Shaping a Nanobody Against a DUF1934 Protein

How do you grip a surface that is greasy in one place and charged in the next? Our target, a DUF1934 domain-containing protein from Paenibacillus, offers strands and loops on which aromatic and aliphatic side chains share a site with acids, histidines and an arginine. Our binder is a nanobody of 113 residues.

The target: MNEKRRVLIALESKQDGGAKTVQTFRGQFYPKDRSVYVRYDEDDELHGTVRTLLRWTPGELSLTRRGGVESEQTFAAGSRRPGRYRSPHLSFPLETETTELTAEQGGCGLPLTLQWSYTLHIGQQESSRFQLRLHIREDNS

The starting nanobody: QVQLVESGGGLVQPGRSLRLSCAASGYIFSIDEMAWYRQAPGKQRELVASIIDGVYTAYADSVKGRFTISRDNGKNTVYLQMNSLKPEDTAVYYCNVINRDYWGQGTQVTVSS

In silico complex, binder last:
């Protein structure tokens, strides 16, 4: 149950009620007691590798990105949490105001489905609203 | 599957204006920085301007005050308004989502008398 597992990750997102988009990744799943960690990489010819670490516990989800782009975002239903974003060109604090965060998890930890909705606040402004669904399943290939 | 399509390039005289468009199909993840880069013959690709969510922008020193980047929320379209064009602005202009390896095909801008 605490073993590293290879996973396929599907991320669906909508911004401000717009069209749904889907991305897929291959990554690693690390169950640890009450927490789940998921890690995947994105390679960019110009900006290098960006590694995403997702940490989930019941009630709280965090996303940390490191590499050519860095960011930290925390989502917890009913709360507004601080974060940040940094690229070679821009750096600024941000906040995420999360309205819902739900999860469905299989008996052995997978599949795992996370859904959350939040409002992004940048520069003291209410910016965009996002709705996300993350589906993680074992990669048996 | 992100696709980026640039348009609006062309041949113009010095001092004139052009507006470039970049249509991004279907990509949204949490927060994305979108950018225009350019590459002149024999030179490295360089940042021209970048934007997050219409709020924060960055510009190369060589284009400040002449170029304006903007974003159409909900359409995933980024624009580059290029005023007071100079021969030094001649390049292929590329649209990019900075934290993703997604590039368009580029659009040629040529500034010449």
């Amino acid at each position: 149950m605490n073993e590293k597992r290879r996973v396929l990750i599907a991320l669906e997102s909508k911004q401000d009620g717009g069209a749904k988009t889907v991305q897929t990744f291959r990554g690693q799943f690390y169950p640890k007691d009450r927490s789940v960690y998921v890690r995947y990489d994105e390679d960019d010819e110009l900006h290098g590798t960006v590694r995403t670490l997702l940490r989930w516990t019941p009630g709280e989800l965090s996303l940390t990105r490191r590499g050519g782009v860095e960011s930290e975002q925390t989502f917890a239903a009913g709360s507004r949490r601080p974060g940040r974003y940094r690229s070679p060109h821009l750096s600024f604090p941000l906040e995420t105001e999360t309205t819902e965060l739900t999860a469905e998890q299989g008996g052995c930890g997978l599949p795992l489905t996370l859904q959350w909705s939040y409002t992004l606040h940048i520069g003291q402004q209410e910016s965009s609203r996002f709705q996300l669904r993350l589906h993680i399943r074992e990669d048996n290939s | 599957q992100v696709q980026l399509v640039e348009s609006g390039g062309g041949l113009v005289q010095p001092g004139r204006s052009l507006r470039l468009s970049c249509a991004a199909s279907g990509y949204i993840f949490s927060i994305d920085e979108m950018a225009w880069y350019r590459q002149a013959p024999g030179k490295q690709r360089e940042l021209v301007a970048s934007i997050i969510d219409g709020v924060y922008t960055a510009y190369a020193d060589s284009v400040k005050g002449r170029f304006t980047i903007s974003r159409d929320n909900g359409k995933n379209t980024v624009y580059l308004q290029m005023n007071s064009l100079k021969p030094e602005d001649t390049a292929v202009y590329y649209c990019n989502v900075i934290n993703r390896d997604y590039w368009g095909q580029g659009t040629q801008v040529t500034v010449s008398s």

Residues are numbered sequentially along each chain, without an antibody numbering scheme. Every structure and outcome here comes from calculation rather than experiment.

We begin in the binder's CDR2, with alanine 58 to serine. Is this a better binder than the starting design? No, it is predicted to be poorer. Ser58 still rests against the target's His89 and Leu90 and adds a hydrogen bond to the His89 backbone. But the binder's Asp53 loses its bond to target Ser127, and its Val55 leaves target Ile122, which may outweigh the gain.

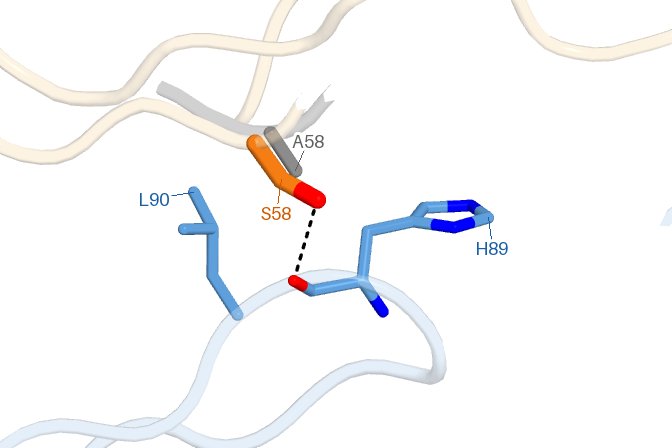
Alanine 58 to serine beside the target's His89 and Leu90, with the old side chain gray, the new one orange and target residues blue. In every panel, a dashed line is a polar contact in that particular model; some don't hold up in repeat predictions, and the text doesn't count them.

Do aspartate 53 to glutamate and asparagine 96 to serine together impair binding? No, predicted binding is left intact. Position 53 trades hydrogen bonds to the target's Ser127 and Ser128 for packing against Ile122, perhaps an even exchange, while position 96 in CDR3 gives up only a glancing touch on target His47. We keep the starting design.

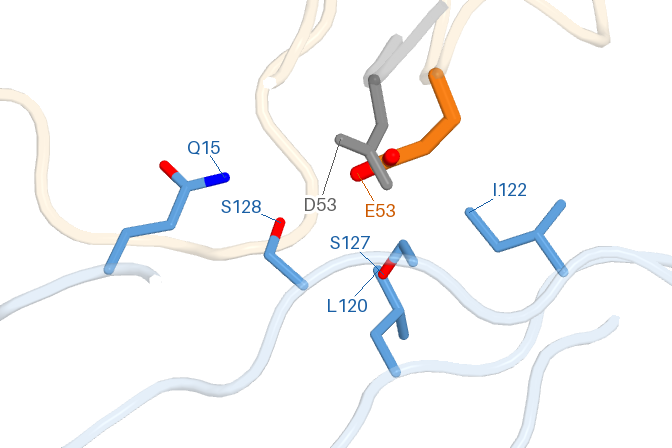
Aspartate 53 to glutamate, near the target's Ile122, Ser127 and Ser128.

Does isoleucine 98 to asparagine, in CDR3, improve recognition of the target? No, computed recognition worsens greatly. Ile98 lies against the target's His47 and hydrogen-bonds to it through the backbone. The variant cannot be placed reliably on the target, so we can only suspect that the nonpolar side chain is missed.

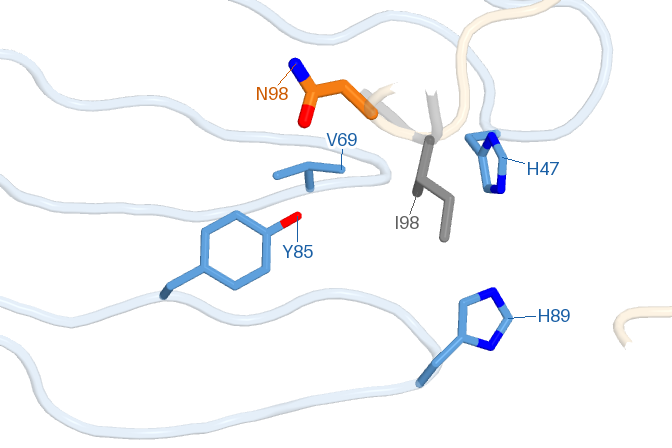
Isoleucine 98 to asparagine, laid onto the earlier pose, with the target's His47, Val69, Tyr85 and His89.

What do isoleucine 31 to phenylalanine and aspartate 101 to glycine do to affinity? They raise predicted affinity, and the pair becomes the running best. The binder shifts its seat, and position 31 in CDR1 moves from the target's Tyr85 to Leu120, Ile122, Glu126, Ser127 and Ser128. In CDR3, Asp101 bonds to the backbone of target Glu45 but puts negative charge beside both Glu45 and Asp44, whereas glycine merely grazes Asp44. Broader packing and less repulsion are both plausible causes, and we cannot divide the credit.

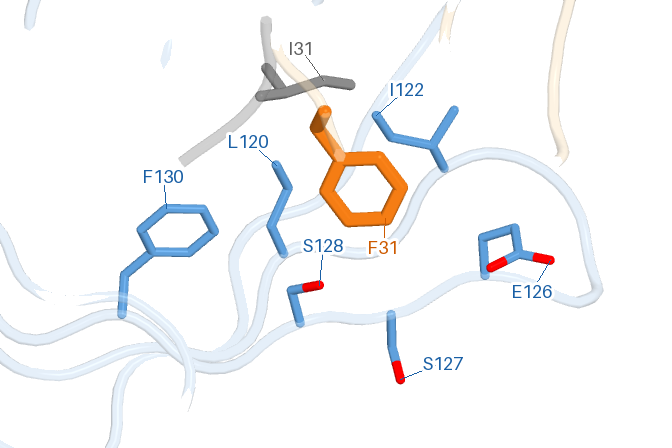
Isoleucine 31 to phenylalanine, with the old binder laid onto the new pose, near the target's Leu120, Ile122 and Phe130.

Is isoleucine 52 to phenylalanine, in CDR2, an improvement or a regression? A predicted improvement, and we carry it forward. Isoleucine touches the target's Leu90 and Phe92; the ring keeps Phe92 and exchanges Leu90 for Tyr85 and Ile122. The binder's Tyr56 also regains target Ile122, and its Asp53 bonds to target Ser127 again, though some CDR1 contacts go. An aromatic face probably fills this greasy patch more fully.

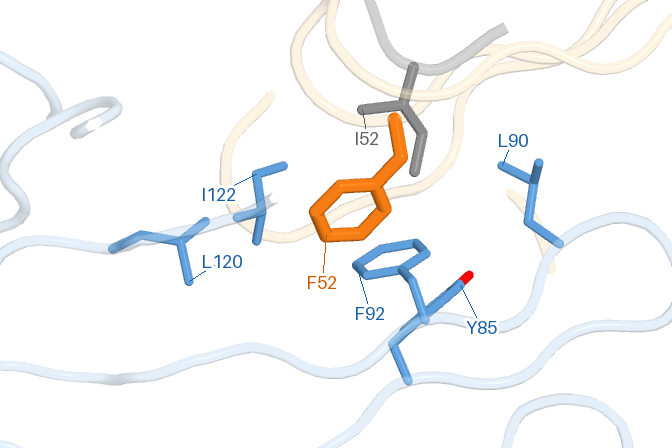
Isoleucine 52 to phenylalanine, among the target's Tyr85, Leu90, Phe92 and Ile122.

Now take isoleucine 98 to glutamate. Would you call this a better binder than the running best? No, it is predicted to be far poorer. Glutamate keeps contact with the target's His47 and adds hydrogen bonds to it and to His89, while the binder's Tyr37 and Trp103 lose packing on target His47 and Asp44, respectively. Both polar replacements have fared badly, which suggests that stripping water from a polar group here costs more than new bonds repay.

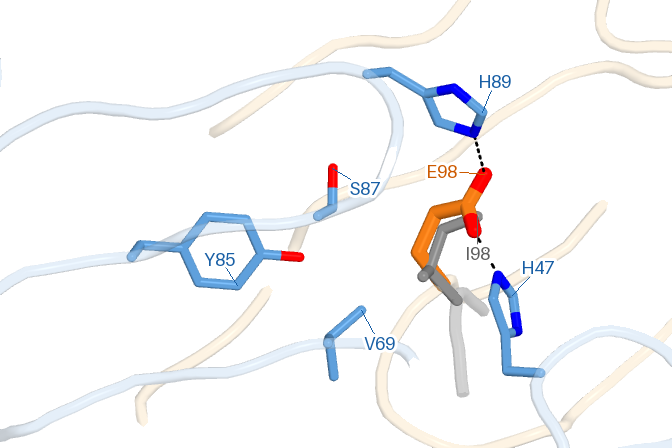
Isoleucine 98 to glutamate, beside the target's His47 and His89.

Does serine 50 to histidine, in CDR2, impair binding? Yes, modelled binding is severely impaired. Serine hardly reaches the target's His89 and Leu90, whereas histidine presses against both. The contacts do not explain the loss, although the ring may be too bulky for the space.

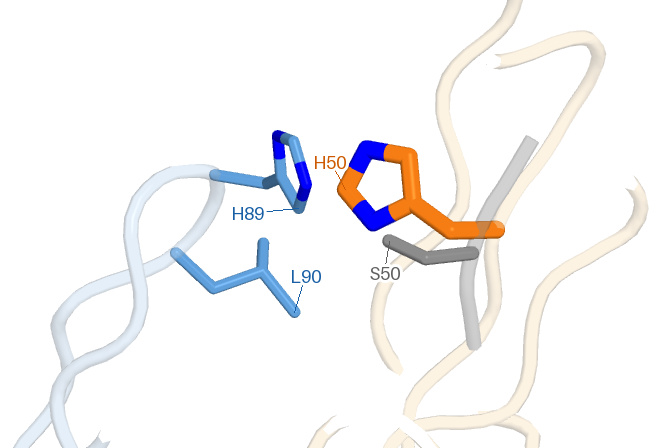
Serine 50 to histidine, next to the target's His89 and Leu90.

Does asparagine 99 to histidine, in CDR3, confer better recognition? No, predicted recognition worsens. Histidine keeps asparagine's contact with the target's Val69 and adds packing and a hydrogen bond with Arg65. Further along, the binder's Gly101 gains a bond to target Asp44, but its Trp103 loses packing there and its Tyr102 releases target Gln23. Accommodating the ring may disturb the loop.

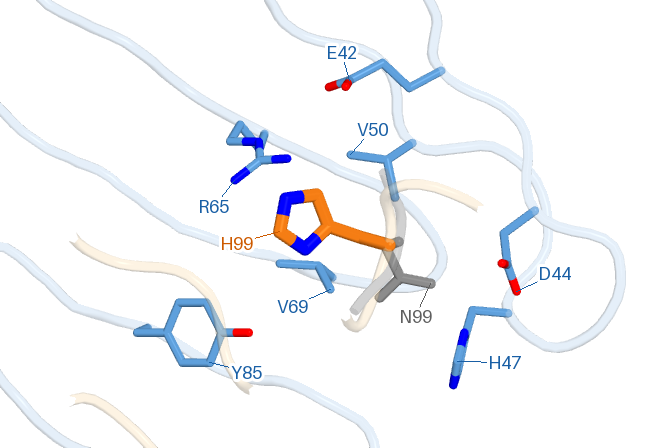
Asparagine 99 to histidine, near the target's Asp44, Arg65 and Val69.

What happens to affinity with phenylalanine 52 to tyrosine plus valine 55 to isoleucine? It is predicted to fall. Both CDR2 positions keep their target partners: Tyr85, Phe92 and Ile122 for the ring, and Ile122 for position 55. The binder's Phe31, however, loses target Leu120. A hydroxyl may be unwelcome in this greasy patch, but this round alone cannot separate the mutations.

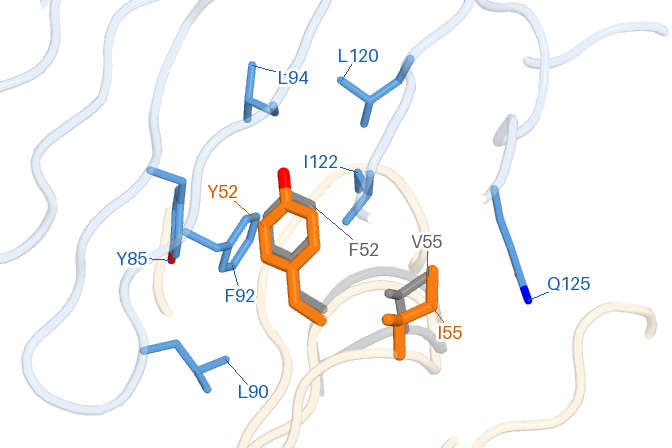
Phenylalanine 52 to tyrosine and valine 55 to isoleucine, with the target's Tyr85, Phe92 and Ile122.

Is glycine 26 to glutamine, with valine 55 to tryptophan, a step forward or back? A large step back, by prediction. In CDR1, Gln26 settles on the target's Thr21, which glycine only brushes, and Trp55 in CDR2 extends the contact with target Ile122 to Gln125. The added contacts do not account for the decline; lost glycine flexibility or tryptophan's bulk could be responsible.

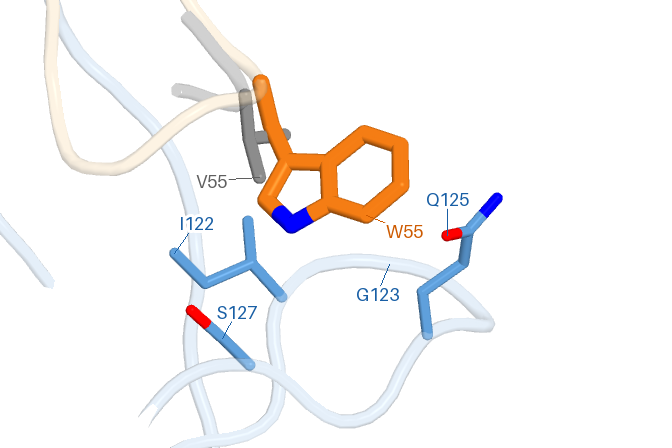
Valine 55 to tryptophan, near the target's Ile122 and Gln125.

Does asparagine 99 to methionine make a better binder than the running best? No, a much poorer one is predicted. Methionine reaches the target's Arg65 as well as Val69, but the binder's neighbouring Arg100 loses its salt bridge to target Glu42, and its Phe31 leaves target Gln73. A long nonpolar chain may upset this charged corner.

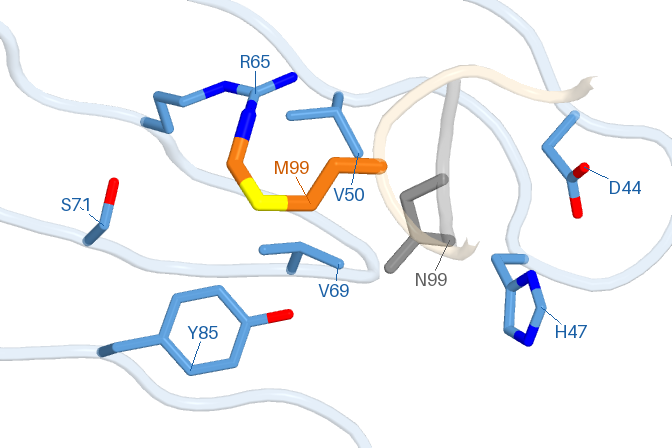
Asparagine 99 to methionine, beside the target's Arg65 and Val69.

Does tyrosine 102 to proline, at the end of CDR3, harm binding? Yes, computed binding suffers badly. Tyrosine's hydrogen bond to the target's Gln23 disappears, and proline finds no lasting partner. Next door, the binder's Trp103 loses both its bond and its packing with target Asp44, so proline's constrained backbone may be displacing its neighbours too.

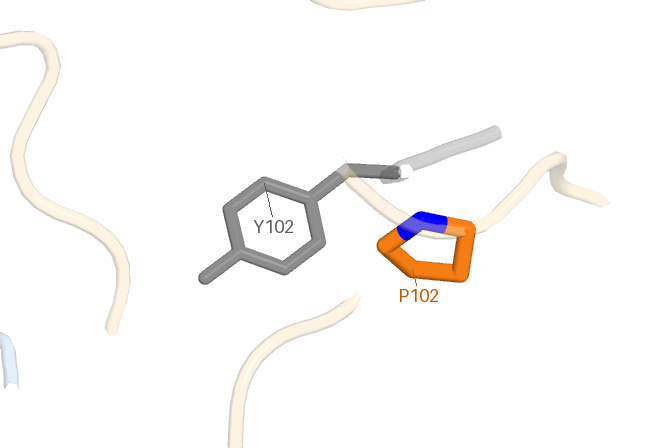
Tyrosine 102 to proline, with the old binder laid onto the new pose and no target residue near enough to draw.

Does valine 55 to isoleucine, by itself, improve recognition? No, predicted recognition is essentially unaffected, and valine stays. Either branched side chain leans on the target's Ile122. Notice what this tells us about the earlier pairing with tyrosine at binder position 52: the tyrosine is the likelier source of that loss.

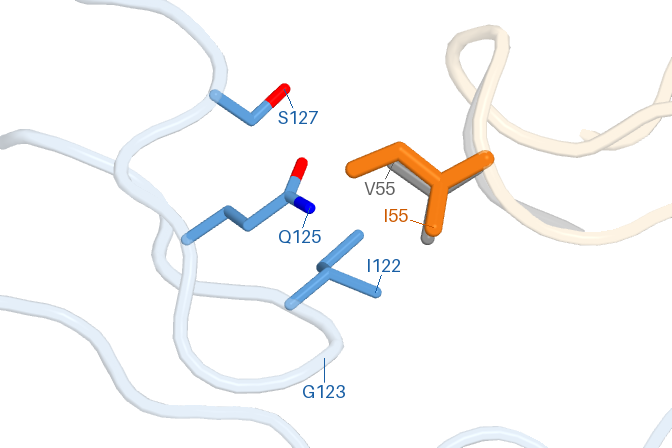
Valine 55 to isoleucine, near the target's Ile122, Gly123, Gln125 and Ser127.

What do isoleucine 28 to leucine and glutamate 33 to aspartate, both in CDR1, do to affinity? They lower predicted affinity sharply. In the running best, Ile28 meets the target's Ala19 and Thr21, while the binder's Glu33 hydrogen-bonds to target Tyr85 and Ser87. The variant yields no trustworthy arrangement of the complex. A shorter acid might fall short of those hydroxyls, but leucine's different branching could also matter.

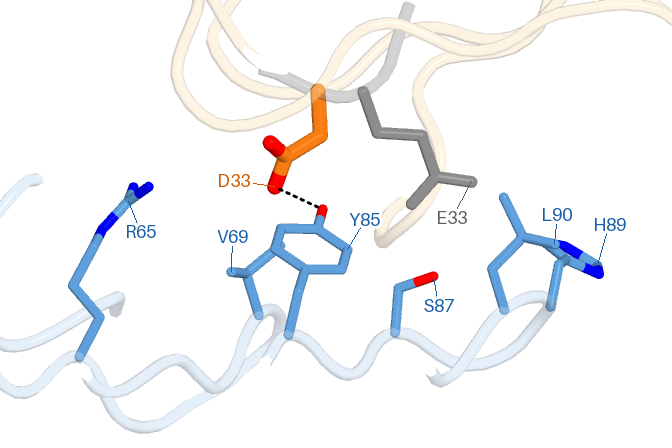
Glutamate 33 to aspartate, with the target's Tyr85, Ser87 and Leu90.

Is asparagine 99 to glycine an improvement or a regression? A computed improvement, and it becomes the running best. Packing on the target's Val69 gives way to a backbone hydrogen bond with Arg65. The binder's Asn96 and Gly101 both gain bonds to target Asp44, although its Trp103 loses packing there. Removing the side chain probably lets the loop settle where its backbone can do the work.

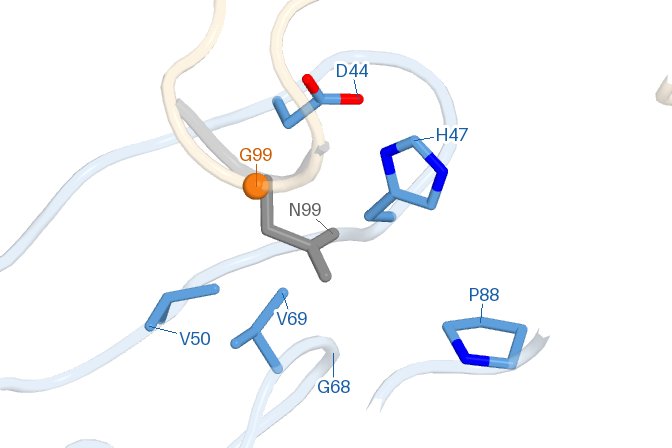
Asparagine 99 to glycine, near the target's Asp44, His47 and Val69.

Consider glycine 26 to serine with glycine 99 to arginine. Is this version better than the running best? No, it is expected to bind far more poorly. Ser26 holds nothing steadily, where glycine skims the target's Val22. The binder's Arg99 forms a salt bridge with target Glu42 and touches Val50 and Val69, but replaces the backbone bond to target Arg65 with a close approach of positive charges. Repulsion and crowding are plausible, though the serine may share the blame.

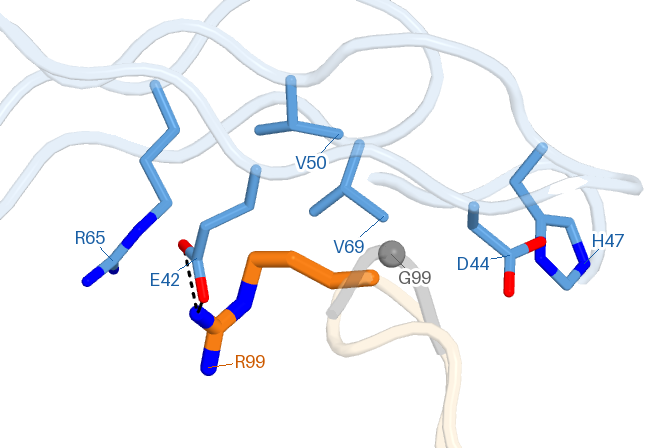
Glycine 99 to arginine, among the target's Glu42, Val50, Arg65 and Val69.

Does the opposite charge, glycine 99 to glutamate, impair binding? Yes, predicted binding is greatly impaired. Glutamate exchanges the backbone bond for a salt bridge with the target's Arg65 and touches Val69 and Tyr85, yet the binder's Asn96 and Gly101 lose their bonds to target Asp44. Every side chain tried at 99 trails glycine, so room or backbone freedom seems to count for more than charge.

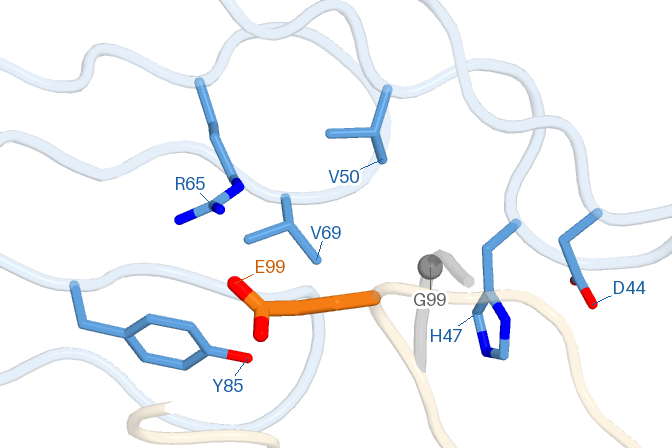
Glycine 99 to glutamate, beside the target's Arg65, Val69 and Tyr85.

Does serine 30 to leucine, in CDR1, confer improved recognition? No, modelled recognition holds steady. Leucine nestles against the target's Ser13 and Phe130, where serine scarcely meets Gln15 and Phe130. The extra packing brings no evident benefit, and serine stays.

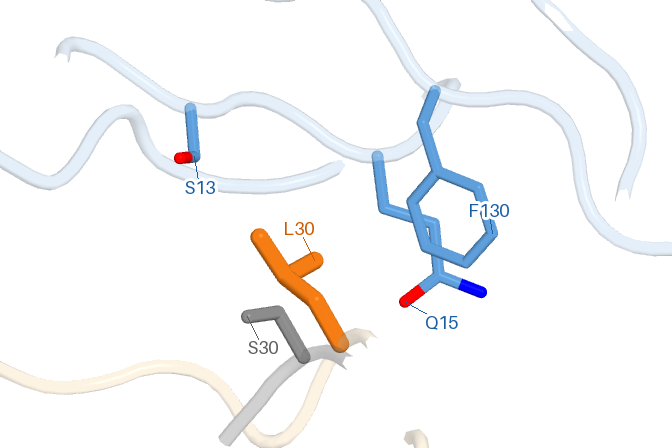
Serine 30 to leucine, with the target's Ser13, Gln15 and Phe130.

The best design overall carries isoleucine 31 to phenylalanine, isoleucine 52 to phenylalanine, asparagine 99 to glycine and aspartate 101 to glycine. It is predicted to bind far better than the start, and its interface is modelled with confidence.

Its sequence: QVQLVESGGGLVQPGRSLRLSCAASGYIFSFDEMAWYRQAPGKQRELVASIFDGVYTAYADSVKGRFTISRDNGKNTVYLQMNSLKPEDTAVYYCNVIGRGYWGQGTQVTVSS

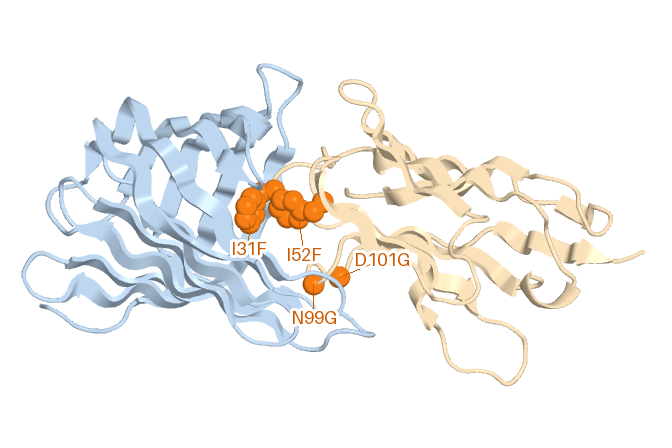
The whole final complex, with the target pale blue, the binder pale orange and the side chains that differ from the start as orange spheres.

So what does this target want? On its greasy patch, the predictions favor plain aromatic rings: the binder's Phe52 against target Tyr85, Phe92 and Ile122, and its Phe31 against target Leu94, Leu120 and Phe130, remembering that Phe31 arrives only together with Gly101. Valine or isoleucine serves at binder position 55, beside Tyr56. Around this core, the binder's Glu33 and Asp53 bond to target hydroxyls, and its framework residues Tyr37, Arg45, Leu47 and Trp103 engage the target's loops.

At the charged corner, the predictions favor a lean CDR3, with glycines at 99 and 101 offering backbone bonds to the target's Arg65 and Asp44. The binder's nonpolar Ile98 covers target His47, and its Arg100 pairs with target Glu42.

In the binder, the predictions disfavor polar replacements at 98, side chains at 99, histidine at 50, serine at 58, proline at 102 and probably tyrosine at 52. Several of those add a hydrogen bond or salt bridge and still lose ground, so whenever you see a new contact, ask what the rest of the interface gives up for it.